Student: How can a nanobody grip a site that mixes charged side chains and exposed backbone with greasy patches? Polar groups shed water only at a cost.

Tutor: It has to offer those groups new partners while fitting the nonpolar surface between them. Our target, a DUF306 domain-containing protein from Nonlabens, poses that problem across a helix and nearby loops. All structures and binding effects here are computed, and only experiments could confirm them.

Student: The target sequence is: MKTFVSIFLVGFLLISLNSCDETRQVLNTGSRVELNGSYNVTQLNGTTVNNNQTINFNGLGKTVSGNAGCNTYNASFTIETYQLTIGDVALTRKSCPDMKAENDFLAALDKVTSYQKTDGTLNLLDANNNIVIKAAAAN

The starting nanobody is: QVQLVETGGGLVQPGGSLRLSCTASGFTFKLRLTTWYRQAPGKQRELVAVINSSGSYINYTDSVRGRFTISRDNTKNMVYLQMNSLKPEDTAVYYCNVPSYDSWGQGTQVTVSS

Predicted starting complex, target first:
Amino acid sequence: MKTFVSIFLVGFLLISLNSCDETRQVLNTGSRVELNGSYNVTQLNGTTVNNNQTINFNGLGKTVSGNAGCNTYNASFTIETYQLTIGDVALTRKSCPDMKAENDFLAALDKVTSYQKTDGTLNLLDANNNIVIKAAAAN
Amino acid sequence: QVQLVETGGGLVQPGGSLRLSCTASGFTFKLRLTTWYRQAPGKQRELVAVINSSGSYINYTDSVRGRFTISRDNTKNMVYLQMNSLKPEDTAVYYCNVPSYDSWGQGTQVTVSS
């Protein structure tokens, strides 16, 4: 009588985690103070705008504020490694004739995941590294 | 991927009400800016209402202010547009949009006629 010893290999299929945590790679080109200062918005999604839209970063308080076109806004921000996260944006509730300009700015701001600073220019980038907001230093 | 679907359109008499819904699936729909647009025949698509992620900021175009109410339920991943006191000029295809996802639905027809 021949006895066959069956070895059961219990292979667990490891579900590979999609480690595409795109904590990417926009090198933070700023100094140790990551973001601080006042900027005037000059472009949204590559289109030149003149809507009196401003972005003011308080690097110590980690707040961003400004004029969205009519209403003033504020939010918190964080910078982790190579990413900028802007929190939920609170606004004043004025009735304004140009709701479109304000909505376009808020929509662009909602896309932001990173930034670049170059010679008095601030570029805010989406997750695909497209510039969604371009702004010039106010002073 | 966010997939958006608008529902709740239909035919209604002037002065009537409809409630539109925007659903999203296959994504965490948390804390994102959402906008309702409408497009009447022969006209450009126009902004109607906007709500931020938390619902703390809401705005409307002047022609609907006081008659329409935008709201959200983030636990159900839904945004709503309650339309009251409907007028013939509100006749349009209504779309929801989430700019951060670059996503549009197919729209829902609203027709207000006597």

Numbering runs sequentially along each chain, with no antibody scheme. Each design edits the parent, meaning the best so far. What does P99K do in CDR3?

Tutor: Binder Pro99 rests against target Ala107. With lysine, predicted binding is sharply reduced, and no reliable pose emerges. A long, charged chain may fit poorly where a compact ring sat.

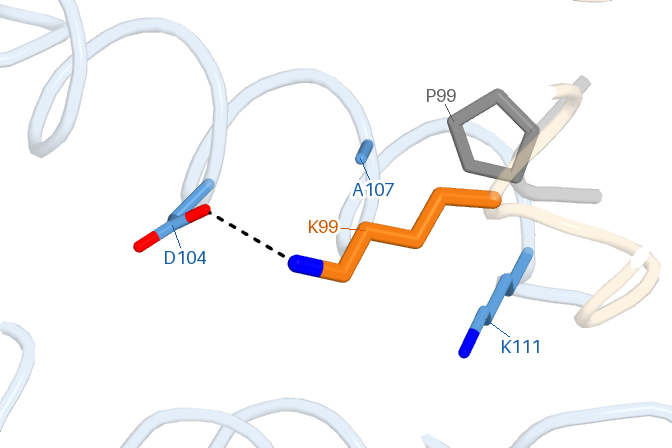
P99K near target Asp104, Ala107 and Lys111, with the old side chain gray, the new one orange and target residues blue. The close-ups each come from a single predicted structure, whose polar contacts are dashed; a bond that most other predictions lack is treated as absent in the text.

Student: What about S54Q with I58T, in CDR2?

Tutor: Binder Ser54 hydrogen-bonds to target Asp88, while Ile58 grazes target Arg93. The pair is predicted to stabilize the complex greatly and becomes the parent. Gln54 lies against Asp88 and bonds to the target's Val89 backbone; Thr58 makes no lasting contact. Binder Asn52 and the Ser53 backbone release Asp88, which the Ser53 side chain picks up. Binder Pro99 also reaches target Lys111, and the binder's Ser100 backbone bonds to target Asp110. Neither edit can be credited alone.

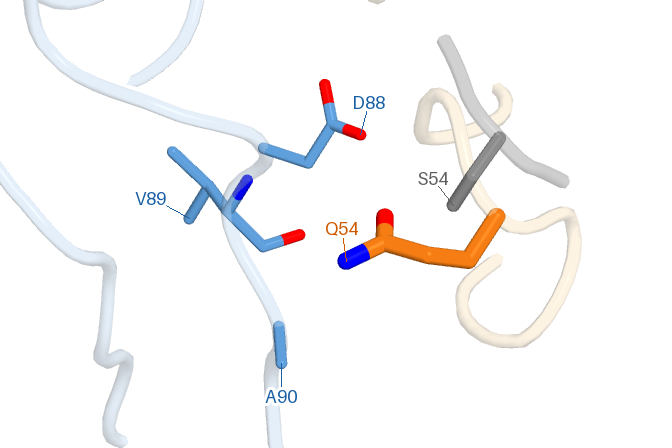
S54Q beside target Asp88, Val89 and Ala90.

Student: And S53A?

Tutor: Binder Ser53 now hydrogen-bonds to target Asp88. Predicted binding is improved, so alanine is carried forward. Its methyl group sits against Asp88, suggesting that the hydrogen bond barely repaid the cost of removing water.

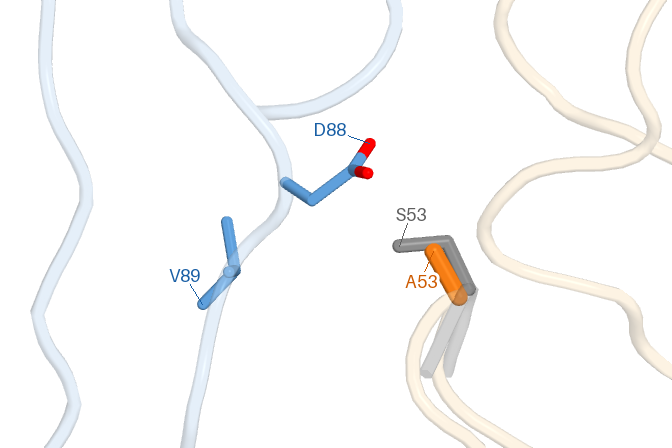
S53A beside target Asp88 and Val89.

Student: What happens with R32L in CDR1?

Tutor: In the parent, binder Arg32 forms salt bridges with target Asp88 and Asp110 and hydrogen-bonds to the backbone of Ile86 and Gly87. Leucine is predicted to be severely deleterious, leaving no dependable pose. It offers neither charge nor side-chain hydrogen-bond donors, which probably explains the loss.

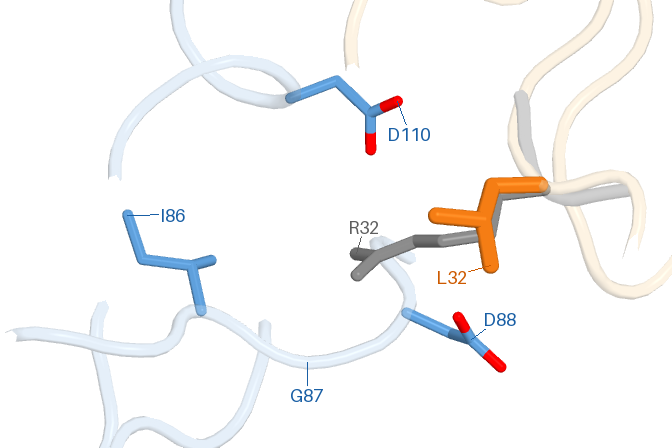
R32L overlaid near target Ile86, Gly87, Asp88 and Asp110.

Student: And next door, L33K?

Tutor: Binder Leu33 nestles against target Leu106 and Asp110. Predicted binding is reduced. The nanobody docks differently, with Lys33 forming a salt bridge to Asp110 and bonding to the target's Ile86 and Asp110 backbone. Those gains apparently cannot replace the nonpolar contact with Leu106.

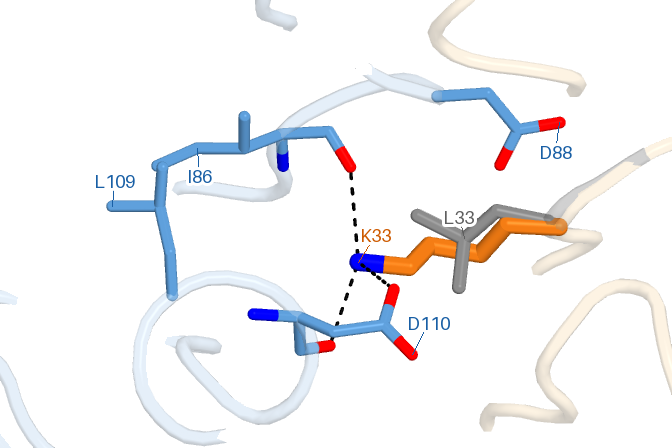
L33K overlaid near target Ile86, Asp88, Leu109 and Asp110.

Student: How do S56V and N59G fare together?

Tutor: Binder Ser56 bonds through its backbone to target Arg93, and Asn59 leans on target Met99. The combination is predicted to destabilize the complex badly, and its placement is uncertain. Glycine leaves no side chain for Met99, though valine could also be responsible.

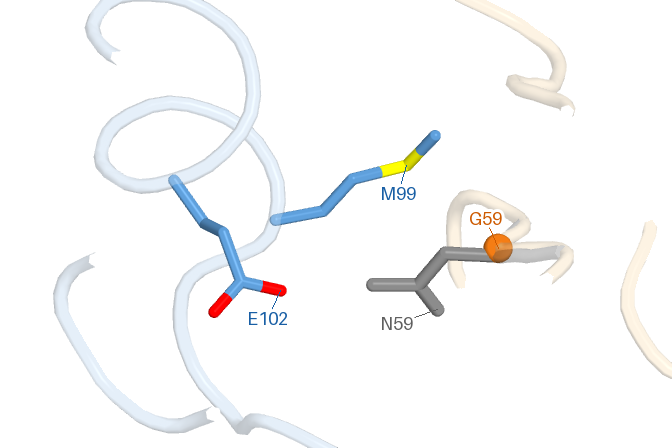
N59G overlaid near target Met99 and Glu102.

Student: What does Y57L do?

Tutor: Binder Tyr57 touches target Leu91 and Leu106 and hydrogen-bonds to Glu102. Predicted binding falls steeply, with no convincing pose. Leucine keeps the greasiness but lacks the broad ring and hydroxyl, so it probably cannot serve both kinds of partner.

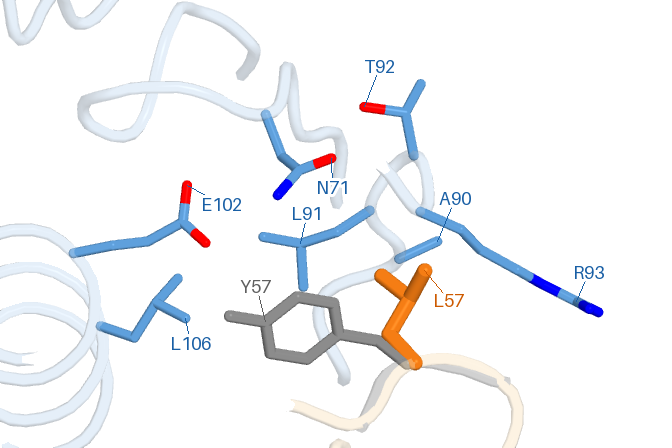
Y57L overlaid near target Leu91, Arg93, Glu102 and Leu106.

Student: And F29G in CDR1?

Tutor: Binder Phe29 has no persistent contact with the target. The edit is predicted to be beneficial and joins the parent. Gly29 makes no steady contact either, and binder Ser100 loses one hydrogen bond to target Asp110. The contacts do not explain this gain.

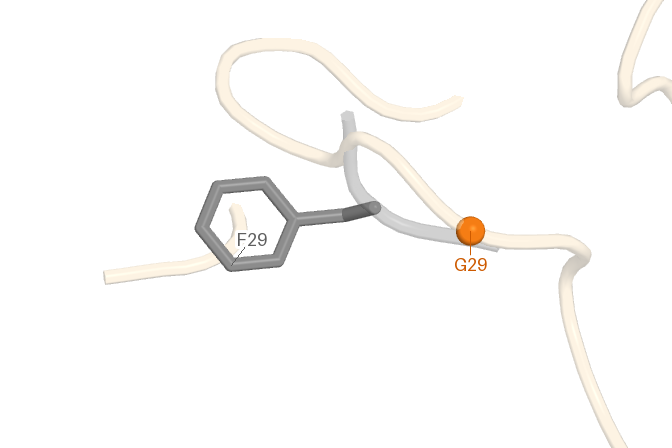
F29G in overlay, with no target residue near enough to draw.

Student: What about P99L?

Tutor: Binder Pro99 now meets both Ala107 and Lys111 of the target. Leucine is predicted to destabilize the complex severely, and no trustworthy pose remains. Since charged and nonpolar replacements both fare badly, proline's compactness or backbone constraint probably matters.

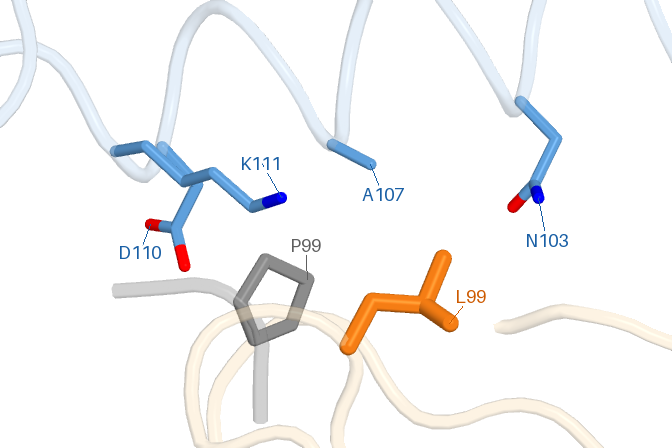
P99L beside target Asn103, Ala107, Asp110 and Lys111.

Student: And S56P?

Tutor: Binder Ser56 makes that backbone bond to target Arg93. With proline, predicted binding is reduced. The bond survives and the ring adds contact with Arg93, so the contacts offer no explanation; proline might strain the loop.

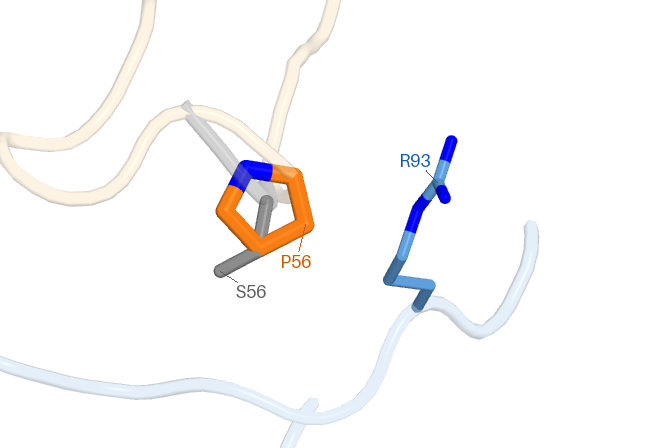
S56P beside target Arg93.

Student: What comes of N52W with N59F?

Tutor: Binder Asn52 hydrogen-bonds to the target's Val89 backbone, and Asn59 touches target Met99. This design is predicted to be strongly deleterious and has no settled pose. Two large rings may crowd the interface, but their effects cannot be separated.

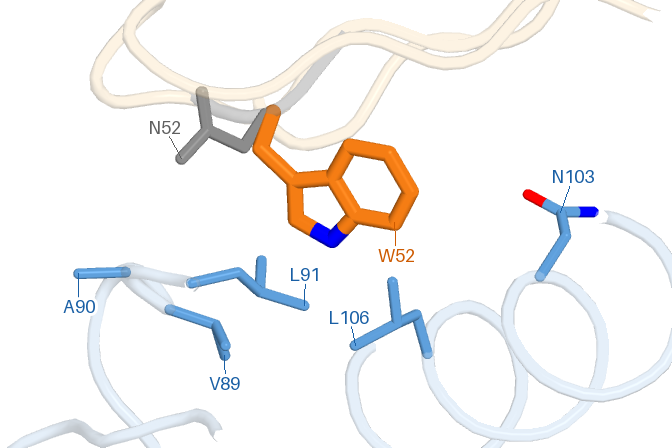
N52W overlaid near target Val89, Ala90, Leu91 and Leu106.

Student: How about N59V alone?

Tutor: Binder Asn59 lies against target Met99. Predicted binding is greatly reduced, and the docking becomes unreliable. A greasy neighbour does not guarantee that valine fits: asparagine's shape or polarity may matter, with target Glu102 close by.

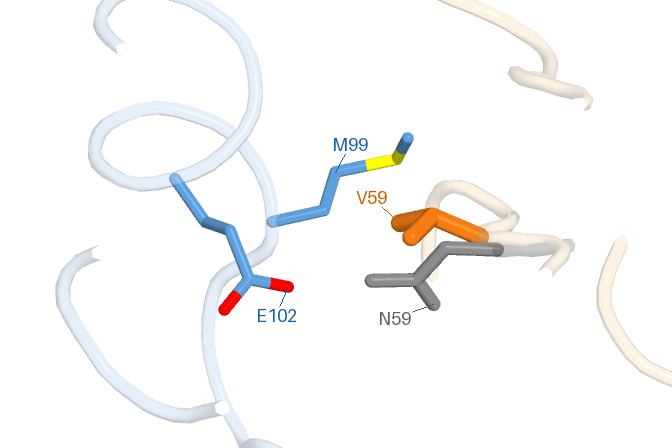
N59V overlaid near target Met99 and Glu102.

Student: And R32N with T35L?

Tutor: Binder Arg32 links target Asp88, Asp110 and the loop backbone, while Thr35 only brushes target Asn103. The pair is predicted to destabilize the complex heavily, yielding no credible pose. Asparagine is polar but short and uncharged, so losing arginine could suffice as a reason; Leu35's share is unknown.

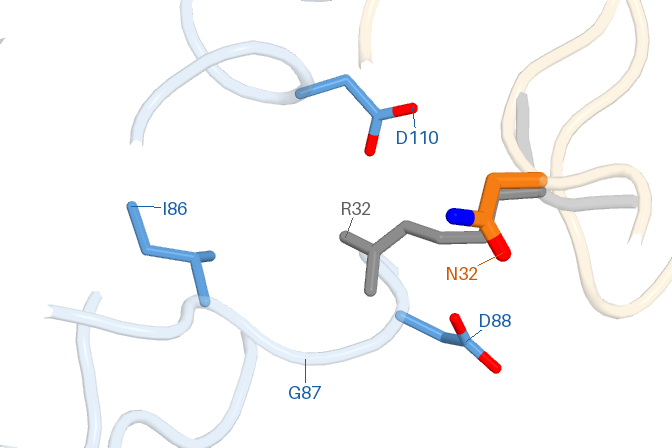
R32N overlaid near target Ile86, Gly87, Asp88 and Asp110.

Student: What do L33E and S56D do?

Tutor: Binder Leu33 contacts target Leu106 and Asp110, and the binder's Ser56 backbone holds target Arg93. Predicted binding drops drastically, with no well-defined pose. Glutamate, like lysine, puts charge in a nonpolar residue's place, and it may also repel Asp110. Neither edit is tested alone, however.

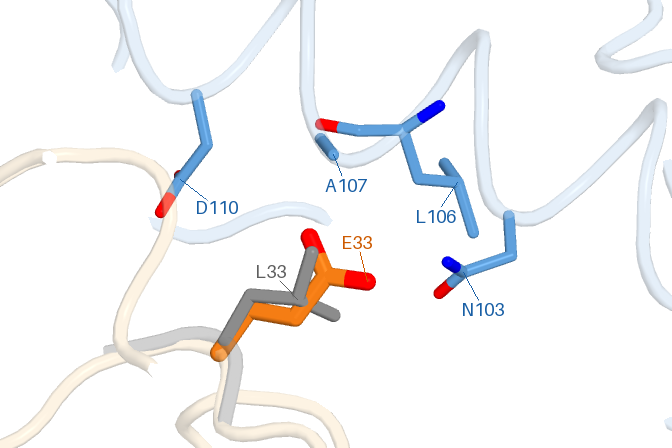
L33E overlaid near target Asn103, Leu106, Ala107 and Asp110.

Student: And R32P with Y57N?

Tutor: Binder Arg32 engages the two target aspartates, and Tyr57 spans target Leu91, Leu106 and Glu102. Together the edits are predicted to be highly deleterious, and the binder finds no clear position. Both remove side chains that seem important from the single edits, so either might be enough.

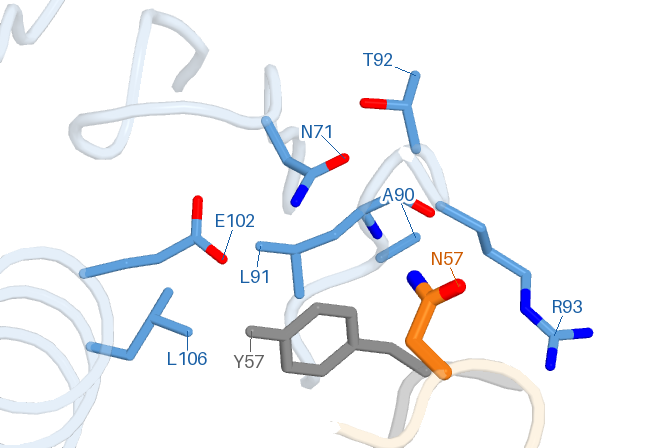
Y57N overlaid near target Leu91, Arg93, Glu102 and Leu106.

Student: What about S56Y with N59L?

Tutor: Binder Ser56 and Asn59 meet target Arg93 and Met99, respectively. Predicted binding is much reduced, and the pose is doubtful. Leucine may share valine's difficulty at binder position 59, or tyrosine may be too bulky for the loop.

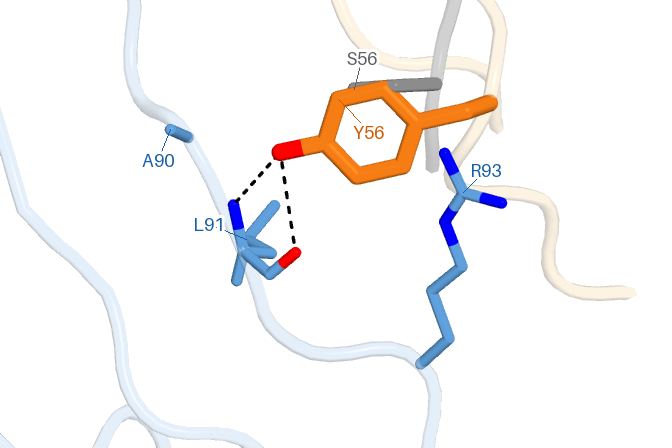
S56Y beside target Ala90, Leu91 and Arg93.

Student: And V50L with S100I?

Tutor: Binder Val50 touches target Met99, while Ser100 sits against target Asp110 and bonds to it through the backbone. The pair is predicted to destabilize the complex substantially. Leu50 contacts target Asn103 and Leu106 instead, and binder Leu47 also loses Met99. Binder Asn59 gains packing and a hydrogen bond with Asn103, while Ile100 touches Asp110 without the backbone bond. Added bulk seems to disturb the fit, though either edit could be the cause.

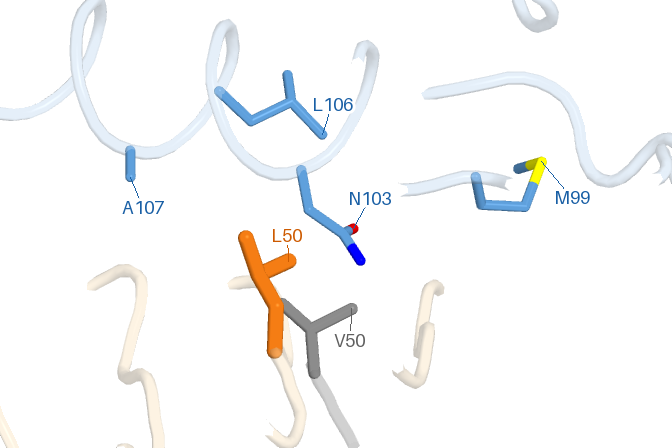
V50L beside target Met99, Asn103, Leu106 and Ala107.

Student: Which design is best overall?

Tutor: The one carrying S54Q, I58T, S53A and F29G. Its predicted binding is greatly improved over the start, and its interface is modelled with confidence.

Its sequence is: QVQLVETGGGLVQPGGSLRLSCTASGFTGKLRLTTWYRQAPGKQRELVAVINAQGSYTNYTDSVRGRFTISRDNTKNMVYLQMNSLKPEDTAVYYCNVPSYDSWGQGTQVTVSS

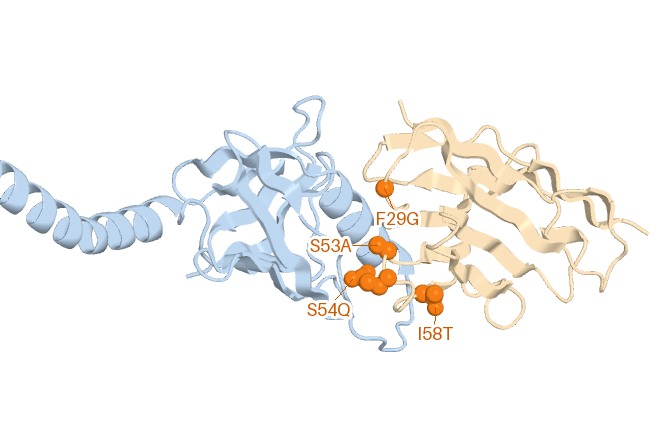
The whole final complex, with the target pale blue, the binder pale orange and side chains that differ from the start as orange spheres.

Student: So what does this target want from a binder?

Tutor: The predictions favor a long, positive arginine at binder position 32, joining target Asp88, Asp110 and the loop backbone. They favor nonpolar Leu33 against target Leu106, and Tyr57, whose ring meets target Leu91 and Leu106 while its hydroxyl can pair with Glu102. Compact Pro99 suits target Ala107 and Lys111. Around target Met99, the preferred design keeps binder Leu47, Val50 and Asn59.

Binder Asn52, Ser56 and Ser100 supply hydrogen bonds to target Val89, Arg93 and Asp110, and binder Asp102 forms a salt bridge with target Lys111, although their individual worth is less certain. The computed gains come at the edges: Ala53 beside target Asp88, Gln54 together with Thr58, and Gly29 outside the contact surface.

The predictions argue against removing the binder's Arg32, Tyr57 or Pro99, putting charge at position 33, proline at 56 or nonpolar side chains at 59, and enlarging 50 and 100 together. An extra salt bridge or more greasy surface seems to be no substitute for a close fit.